The target is the septum site-determining protein MinC from Helicobacter bizzozeronii.

Target sequence: MSRIGKRVINIPNGVQIFERNIRSGEEIDSAFSLVFLGNINHGAKIYSDQNISIYGRCEGIIICMGVCMIIRNVHSSHIAFQGVVLDPTQLARINENTKLKLITKNDDMITIKDIL

Starting minibinder: QQQSSSSSAINAIIKALEKFIEQLIKLIEKLLKKLGFDDDDDDDDDYFDALLNDDDDDDDDDDAGTVSSILILLIVLLEVIMSERMSLLRHNQ

A model of the two together, with the target as the first chain:
């Protein structure tokens, strides 16, 4: 089951791993956690009921309803986490450097932490 | 020396999970670089496409396949640990 095409790997714990770039105009709507090893190109839209982790460049729209996100940099005006659109200050914080960031929400406050 | 407080023990576990999450992410990033997924200086925005174009018989010792399997397991483990940390945070409110 985990080898349905080399570009998308479905894991029994409900994680989908994309070993490819997401093209402009592509829309992904999933009930599972999503992991993107490649880039999310401009014009793409990614939604998940669970976690979203992006290890490549992100130029698309991201809507995550999970408990955390992993993002390096974001060149999109619309990143939503647990129903809250990240504001310009939070986007600037994510883009402060090129490290991966772990994004969580504790006590209704979004926390952005650098991961080296 | 030991505080028998359950809250103190749970906080220590949360901190340990946080450090473990950081170590897992570092390892994942290192493996991504080995597999050519993480482009750190080459600005070849098609590195996945280049990898896919000659991905068929490059593993003469199957190390690439083993590294890819380890990467997938680490990603799944990371997802589990992130969920566990958040569960503990909610209960330790």
């Amino acid at each position: 089951m985990s080898r349905i095409g080399k570009r998308v790997i479905n894991i029994p714990n409900g994680v989908q791993i994309f070993e490819r770039n997401i093209r402009s105009g592509e829309e992904i709507d999933s009930a599972f956690s999503l992991v993107f090893l490649g880039n999310i190109n401009h014009g793409a839209k990614i939604y998940s009921d669970q976690n979203i982790s992006i290890y490549g460049r992100c130029e698309g729209i991201i809507i995550c309803m999970g408990v955390c996100m992993i993002i390096r940099n974001v060149h999109s005006s619309h990143i939503a986490f647990q129903g809250v659109v990240l504001d310009p200050t939070q986007l600037a914080r994510i883009n402060e450097n090129t490290k991966l960031k772990l994004i969580t929400k504790n006590d209704d406050m979004i926390t952005i932490k650098d991961i080296l | 020396q030991q505080q028998s407080s359950s809250s103190s023990a749970i906080n220590a576990i949360i901190k340990a999970l946080e450090k473990f999450i950081e170590q897992l992410i570092k390892l994942i990033e290192k493996l991504l670089k080995k597999l050519g997924f993480d482009d750190d200086d080459d600005d070849d925005d098609d590195y996945f496409d280049a990898l896919l174009n000659d991905d068929d018989d490059d593993d003469d010792d199957d190390d690439a396949g083993t590294v890819s399997s380890i990467l997938i397991l680490l990603i799944v483990l990371l997802e589990v640990i992130m969920s566990e940390r958040m569960s503990l945070l909610r209960h330790n409110q």

All structures and outcomes here come from computation, and none has been measured in an experiment.

The first variant changes binder leucine 32 to valine and aspartate 42 to glutamate. Leu32, in helix 1, packs against the target's Leu37 and Tyr55, while Asp42 sits in a loop with no steady target contact. The variant ranks better and becomes the incumbent, carrying both mutations forward. Val32 touches only Leu37, and Glu42 stays off the interface. Two hydrogen bonds appear elsewhere, from binder Lys26 to the target's Leu116 backbone and from binder Ser68 to target Glu19. The smaller side chain may let the binder settle differently, though neither mutation is tested alone.

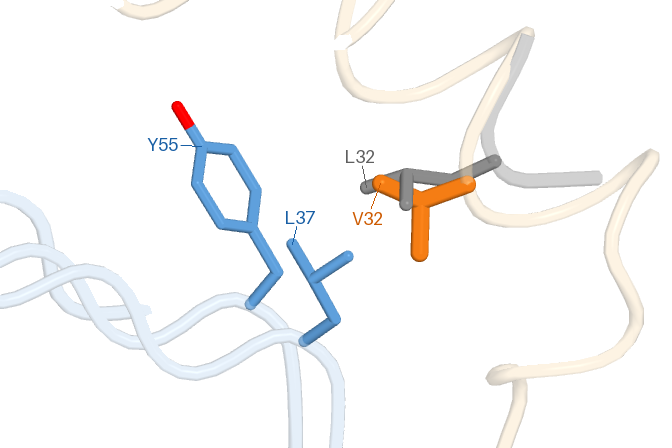
Leucine 32 to valine beside target Leu37 and Tyr55, with the old side chain gray, the new one orange and target residues blue. These views use one predicted model apiece and draw its polar contacts as dashes; the text goes by what most predictions agree on, which may be fewer bonds.

Next come glutamate 29 to lysine and aspartate 39 to glycine. Glu29, in helix 1, forms a salt bridge with target Arg72 and packs on Leu100; Asp39 is a loop residue without a regular partner. Predicted affinity is far lower, and the complex cannot be modelled with confidence. Placing a positive charge beside an arginine is the likely problem, although glycine could also loosen the loop.

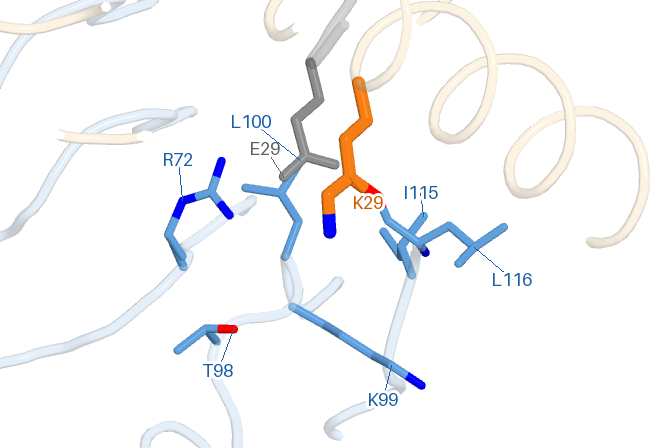
Glutamate 29 to lysine, with target residues including Arg72 and Leu100.

In helix 3, isoleucine 72 goes to tyrosine and arginine 85 to leucine. Ile72 rests on target Ile17, and Arg85 grazes Thr104. This pair ranks worse than the incumbent. Tyr72 reaches both Ile9 and Ile17, and Leu85 brushes Leu102, but the binder shifts. Its Met82 and Met86 gain packing while the Lys26 and Ser68 hydrogen bonds disappear. The ring may fit only at the expense of contacts elsewhere.

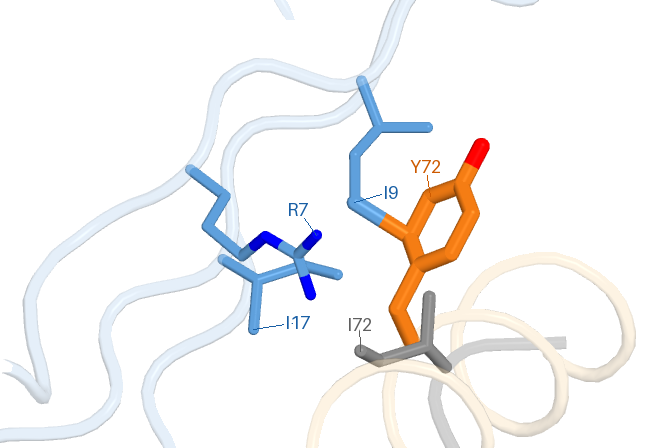
Isoleucine 72 to tyrosine near target Arg7, Ile9 and Ile17.

Another variant combines glutamate 22 to alanine with valine 76 to isoleucine. Glu22, in helix 1, pairs with target Lys113 and lies against Ile115, whereas Val76 in helix 3 has no consistent contact in the incumbent. The ranking is far worse, with no reliable binding mode. Alanine can neither pair with lysine nor cover much of Ile115, which plausibly matters more than the extra carbon at 76.

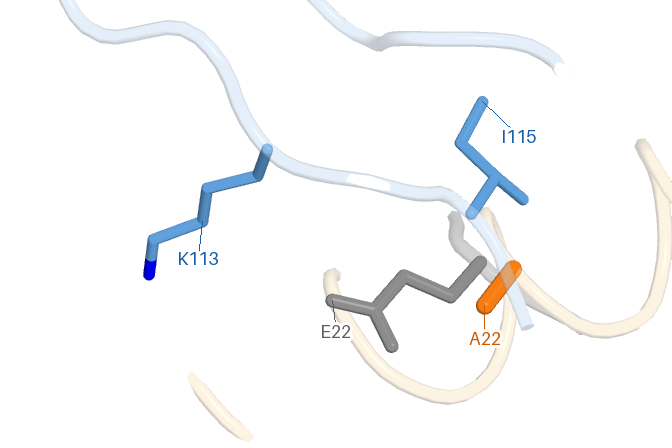
Glutamate 22 to alanine beside target Lys113 and Ile115.

Isoleucine 72 to asparagine and isoleucine 75 to threonine both alter helix 3. The two isoleucines pack on target Ile17, and Ile75 also meets Val35. Predicted affinity drops sharply, and the binder's placement becomes uncertain. These target strand residues offer a greasy surface, so smaller polar side chains probably cover it poorly and find nothing to repay the loss of their bound water.

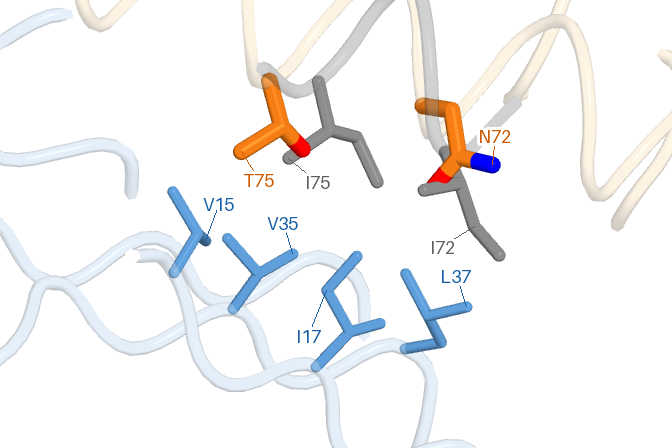
Isoleucine 75 to threonine and isoleucine 72 to asparagine, laid onto the earlier pose near target Val15, Ile17, Val35 and Leu37.

Back in helix 1, lysine 26 becomes phenylalanine and glutamate 29 becomes tyrosine. Lys26 packs on target Leu116 and hydrogen bonds to its backbone, and Glu29 has its Arg72 salt bridge and Leu100 contact. The result ranks worse. In a shifted pose, Phe26 still touches Leu116 but cannot make the hydrogen bond. Tyr29 packs on Arg72 and Leu100 and hydrogen bonds to the arginine. The aromatic contacts apparently fail to make up for the charged side chains they replace.

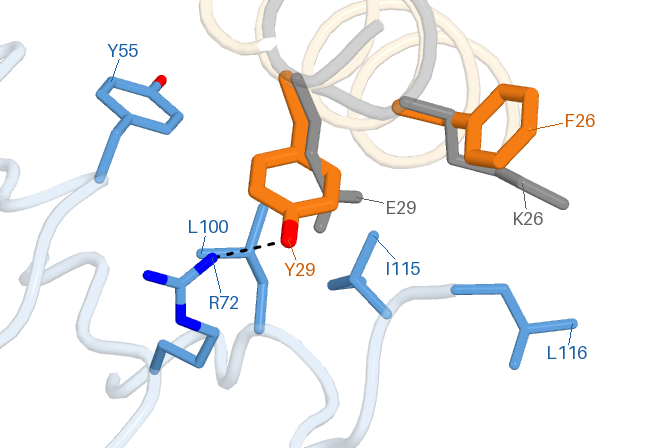
Glutamate 29 to tyrosine and lysine 26 to phenylalanine, with target residues including Arg72, Leu100 and Leu116.

Phenylalanine 37 to methionine comes paired with serine 68 to threonine. The binder's Phe37 reaches from a loop onto target Glu19 and Leu37, and Ser68 in helix 3 hydrogen bonds to that same glutamate. Here predicted affinity is lower. Met37 keeps both partners, but Thr68 only skims Glu19, and the binder's Lys26 hydrogen bond also goes. Those lost bonds could explain the decline, as could trading a rigid ring for a flexible chain.

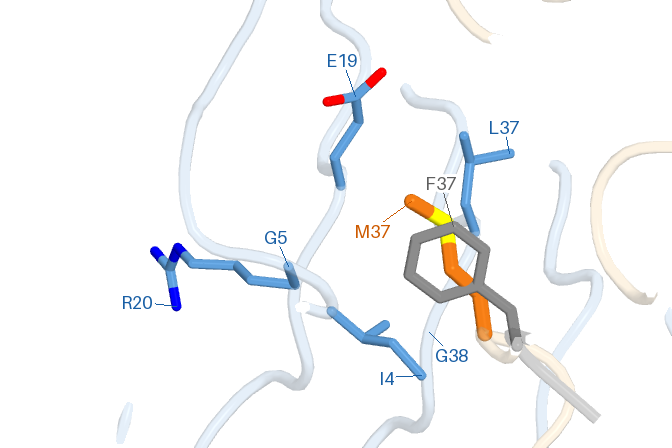
Phenylalanine 37 to methionine, with target residues including Glu19 and Leu37.

Valine 32 to isoleucine and glutamate 79 to aspartate are tried together. Val32 touches target Leu37, while Glu79 in helix 3 packs on Val15 and hydrogen bonds to Ser33 and Asn51. The variant ranks about level with the incumbent, which stays. Ile32 adds a contact with Tyr55, and Asp79 retains all the glutamate's partners, though the binder moves and its Ser68 loses the bond to Glu19. A shorter carboxylate seems able to serve this polar site.

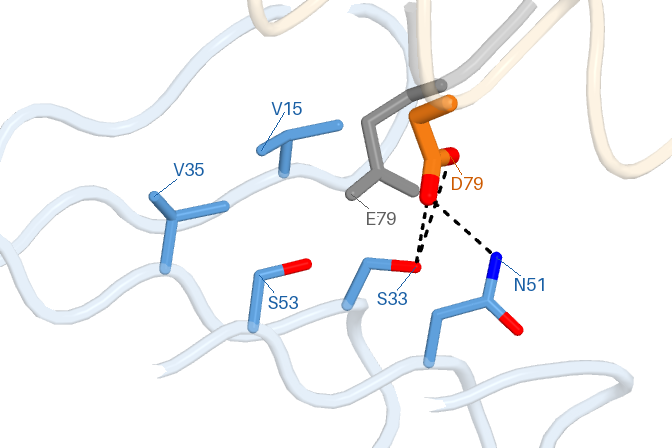
Glutamate 79 to aspartate, with target residues including Val15, Ser33 and Asn51.

Then isoleucine 28 goes to methionine, along with serine 87 to methionine. Ile28 in helix 1 leans on target Tyr55, and Ser87 in helix 3 has no lasting contact. This ranks far worse and yields no trustworthy pose. Isoleucine's compact, branched shape may suit the tyrosine ring, but the contacts alone do not explain so large a change.

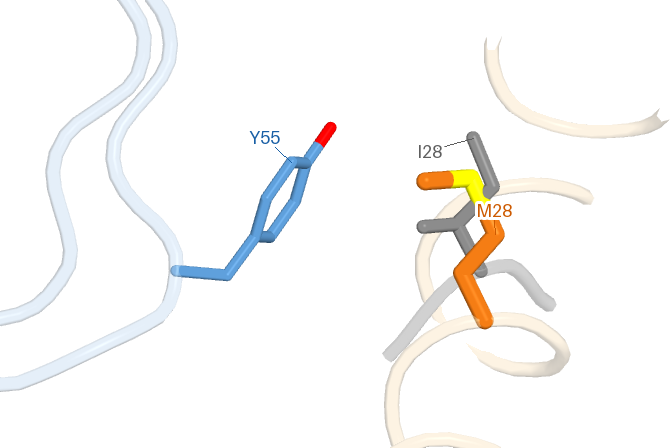
Isoleucine 28 to methionine beside target Tyr55.

The binder's glutamate 79 changes to leucine, and its terminal glutamine 93 to glutamate. Glu79 engages target Val15, Ser33 and Asn51, while Gln93 has no steady partner. Predicted affinity falls. The binder adopts a different pose in which neither new residue holds a contact. Leucine's side chain cannot accept hydrogen bonds, suggesting that the carboxylate helps set the position of helix 3.

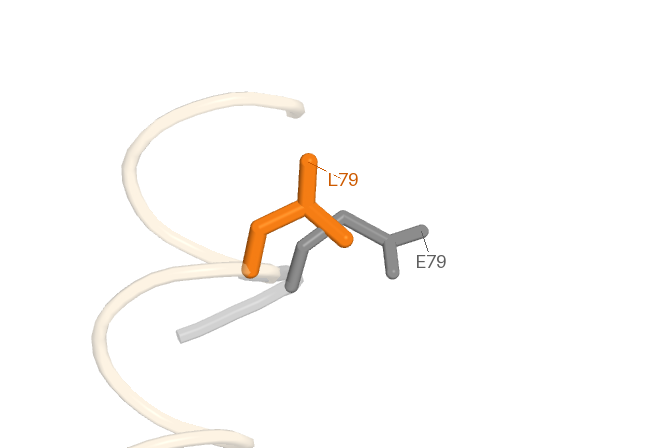
Glutamate 79 to leucine, with the old binder laid onto the new pose and no target residue close enough to draw.

Glutamate 79 to lysine alters the same site, this time with methionine 86 to phenylalanine. Besides the Glu79 contacts, this involves the packing of Met86, further along helix 3, on target Val67. The variant ranks far below the incumbent, and no dependable complex emerges. Lysine is a longer hydrogen bond donor where acceptors have fitted, and the stiff ring at 86 may add to the mismatch.

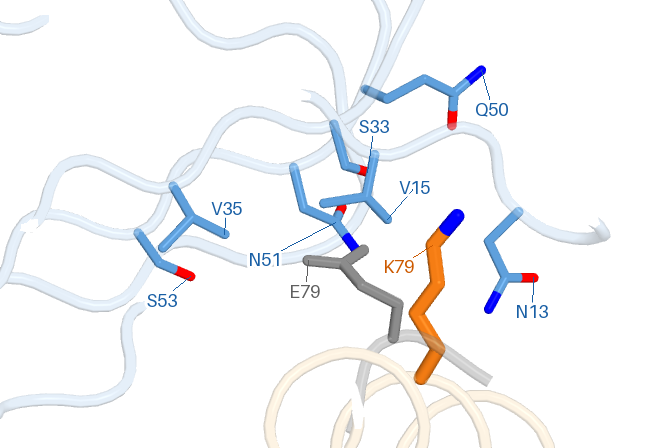
Glutamate 79 to lysine, with target residues including Val15, Ser33 and Asn51.

Glutamate 29 to methionine is combined with arginine 85 to phenylalanine. Glu29 pairs with target Arg72 and touches Leu100, and Arg85 lies just within reach of Thr104. Predicted affinity is much lower. Met29 packs on Tyr55, Arg72 and Leu100, but the salt bridge is gone, Phe85 has no steady contact, and binder Lys26 loses its hydrogen bond. Every replacement of Glu29 has now accompanied a decline, pointing to its charge, although each came with a second mutation.

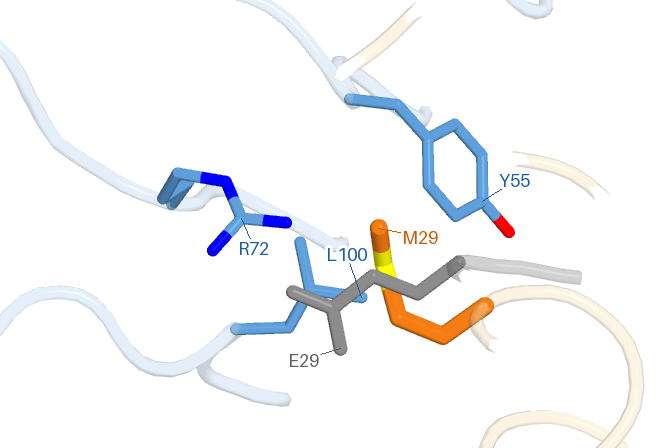
Glutamate 29 to methionine among target Tyr55, Arg72 and Leu100.

Within helix 3, leucine 78 becomes isoleucine and arginine 90 becomes aspartate. Both contacts are marginal: Leu78 with target Tyr55 and Ile70, Arg90 with Val67. The pair ranks far worse, leaving the binding mode unresolved. Such light contacts do not account for that. Branching near the backbone at 78 or the charge reversal at 90 might disturb the binder itself.

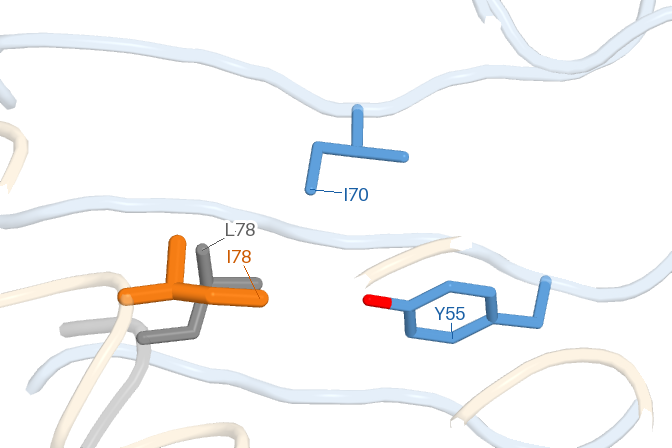
Leucine 78 to isoleucine near target Tyr55 and Ile70.

Aspartate 39 to leucine accompanies methionine 82 to tryptophan. Asp39 is off the interface in its loop, and Met82 in helix 3 packs on target Cys68. The variant has lower predicted affinity. Trp82 keeps Cys68 and adds Leu102, while Leu39 finds no stable partner. The contacts give no clear cause, but the bulky indole may fit awkwardly, or the loop may tolerate an exposed leucine poorly.

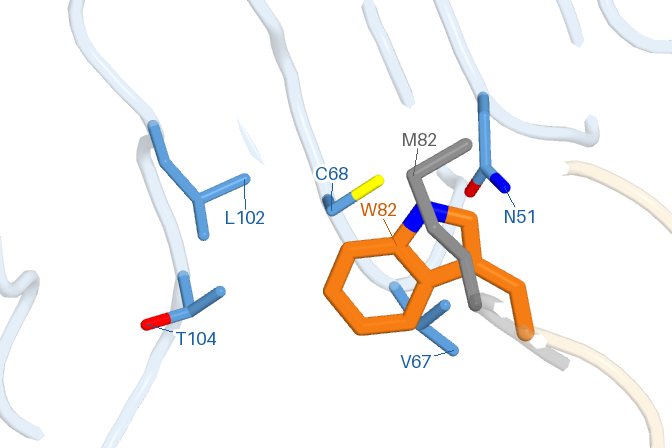
Methionine 82 to tryptophan, with target residues including Cys68 and Leu102.

In helix 1, glutamate 22 goes to glutamine and isoleucine 25 to threonine. Glu22 contacts target Lys113 and Ile115, and Ile25 nestles among Ile70, Leu100 and Ile115. This ranks much worse. Gln22 packs on Ile115 and hydrogen bonds to its backbone but forms no salt bridge, and Thr25 loses Ile70. The binder shifts, gaining packing through Met82 and Met86 but bringing its Arg85 near the like-charged target Lys113. As with alanine at 22, the missing charge is a suspect, here alongside weaker hydrophobic packing.

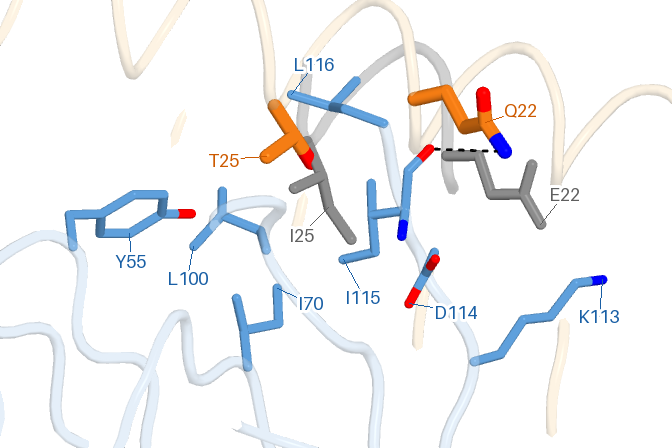
Isoleucine 25 to threonine and glutamate 22 to glutamine, with target residues including Ile70, Leu100, Lys113 and Ile115.

Serine 68 to histidine and leucine 78 to asparagine both sit in helix 3. Ser68 hydrogen bonds to target Glu19, and Leu78 lightly brushes Tyr55 and Ile70. Predicted affinity is far higher, so this variant becomes the incumbent with both mutations. His68 keeps the hydrogen bond and also packs against Glu19. Asn78 remains peripheral, while binder Ile75 gains a contact with target Leu37. A ring that supplies both a donor and packing surface is an appealing explanation, but the share of each mutation is unknown.

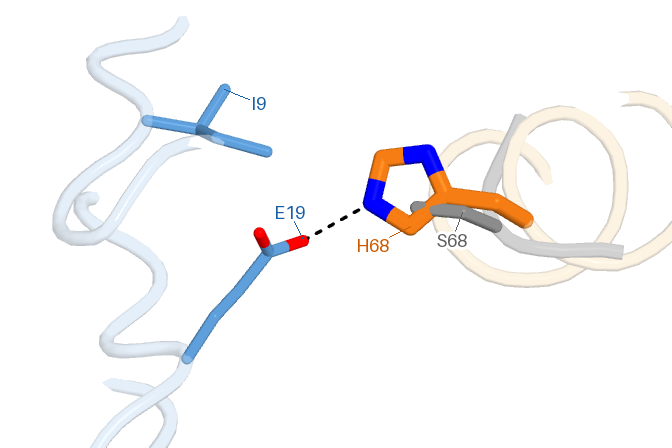
Serine 68 to histidine near target Ile9 and Glu19.

That variant is the best overall, ranking far better than the start and with a confidently predicted interface. It carries leucine 32 to valine, aspartate 42 to glutamate, serine 68 to histidine and leucine 78 to asparagine.

Final sequence: QQQSSSSSAINAIIKALEKFIEQLIKLIEKLVKKLGFDDDDEDDDDYFDALLNDDDDDDDDDDAGTVHSILILLIVLNEVIMSERMSLLRHNQ

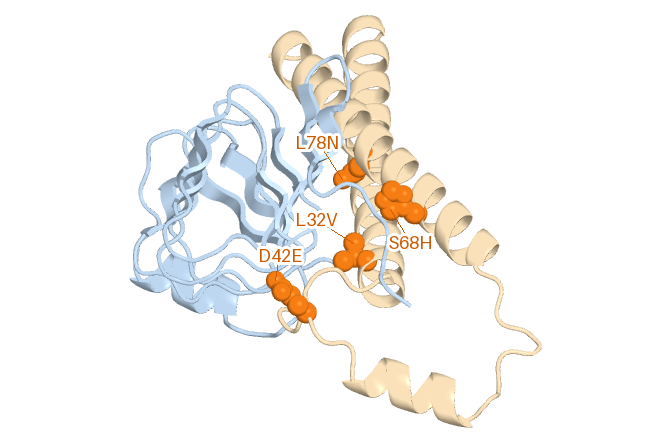
The final complex, with the target pale blue, the binder pale orange and side chains that differ from the start as orange spheres.

For this target, the predictions favor hydrophobic packing bordered by well-matched polar groups. On binder helix 1, that means glutamates at 18 and 22 facing target Lys113, another at 29 facing Arg72, and Lys26 reaching the Leu116 backbone. Ile25, Ile28 and valine or isoleucine at 32 cover the target's Ile70, Ile115, Tyr55 and Leu37, helped by the binder's loop residue Phe37.

On helix 3, they favor Ile72, Ile75 and Val76 over the target's Ile9, Ile11, Ile17 and Val35, and flexible methionines at 82 and 86 against Cys68 and Val67. Histidine at 68 suits target Glu19, in combination with Asn78, and a carboxylate at 79 suits Ser33 and Asn51.

Since mutations always came in pairs, these single-position preferences are inferences. The predictions argue against neutralizing or reversing the acids at 22, 29 and 79, making the isoleucines at 25, 72 and 75 polar, or adding aromatic bulk just to gain contacts.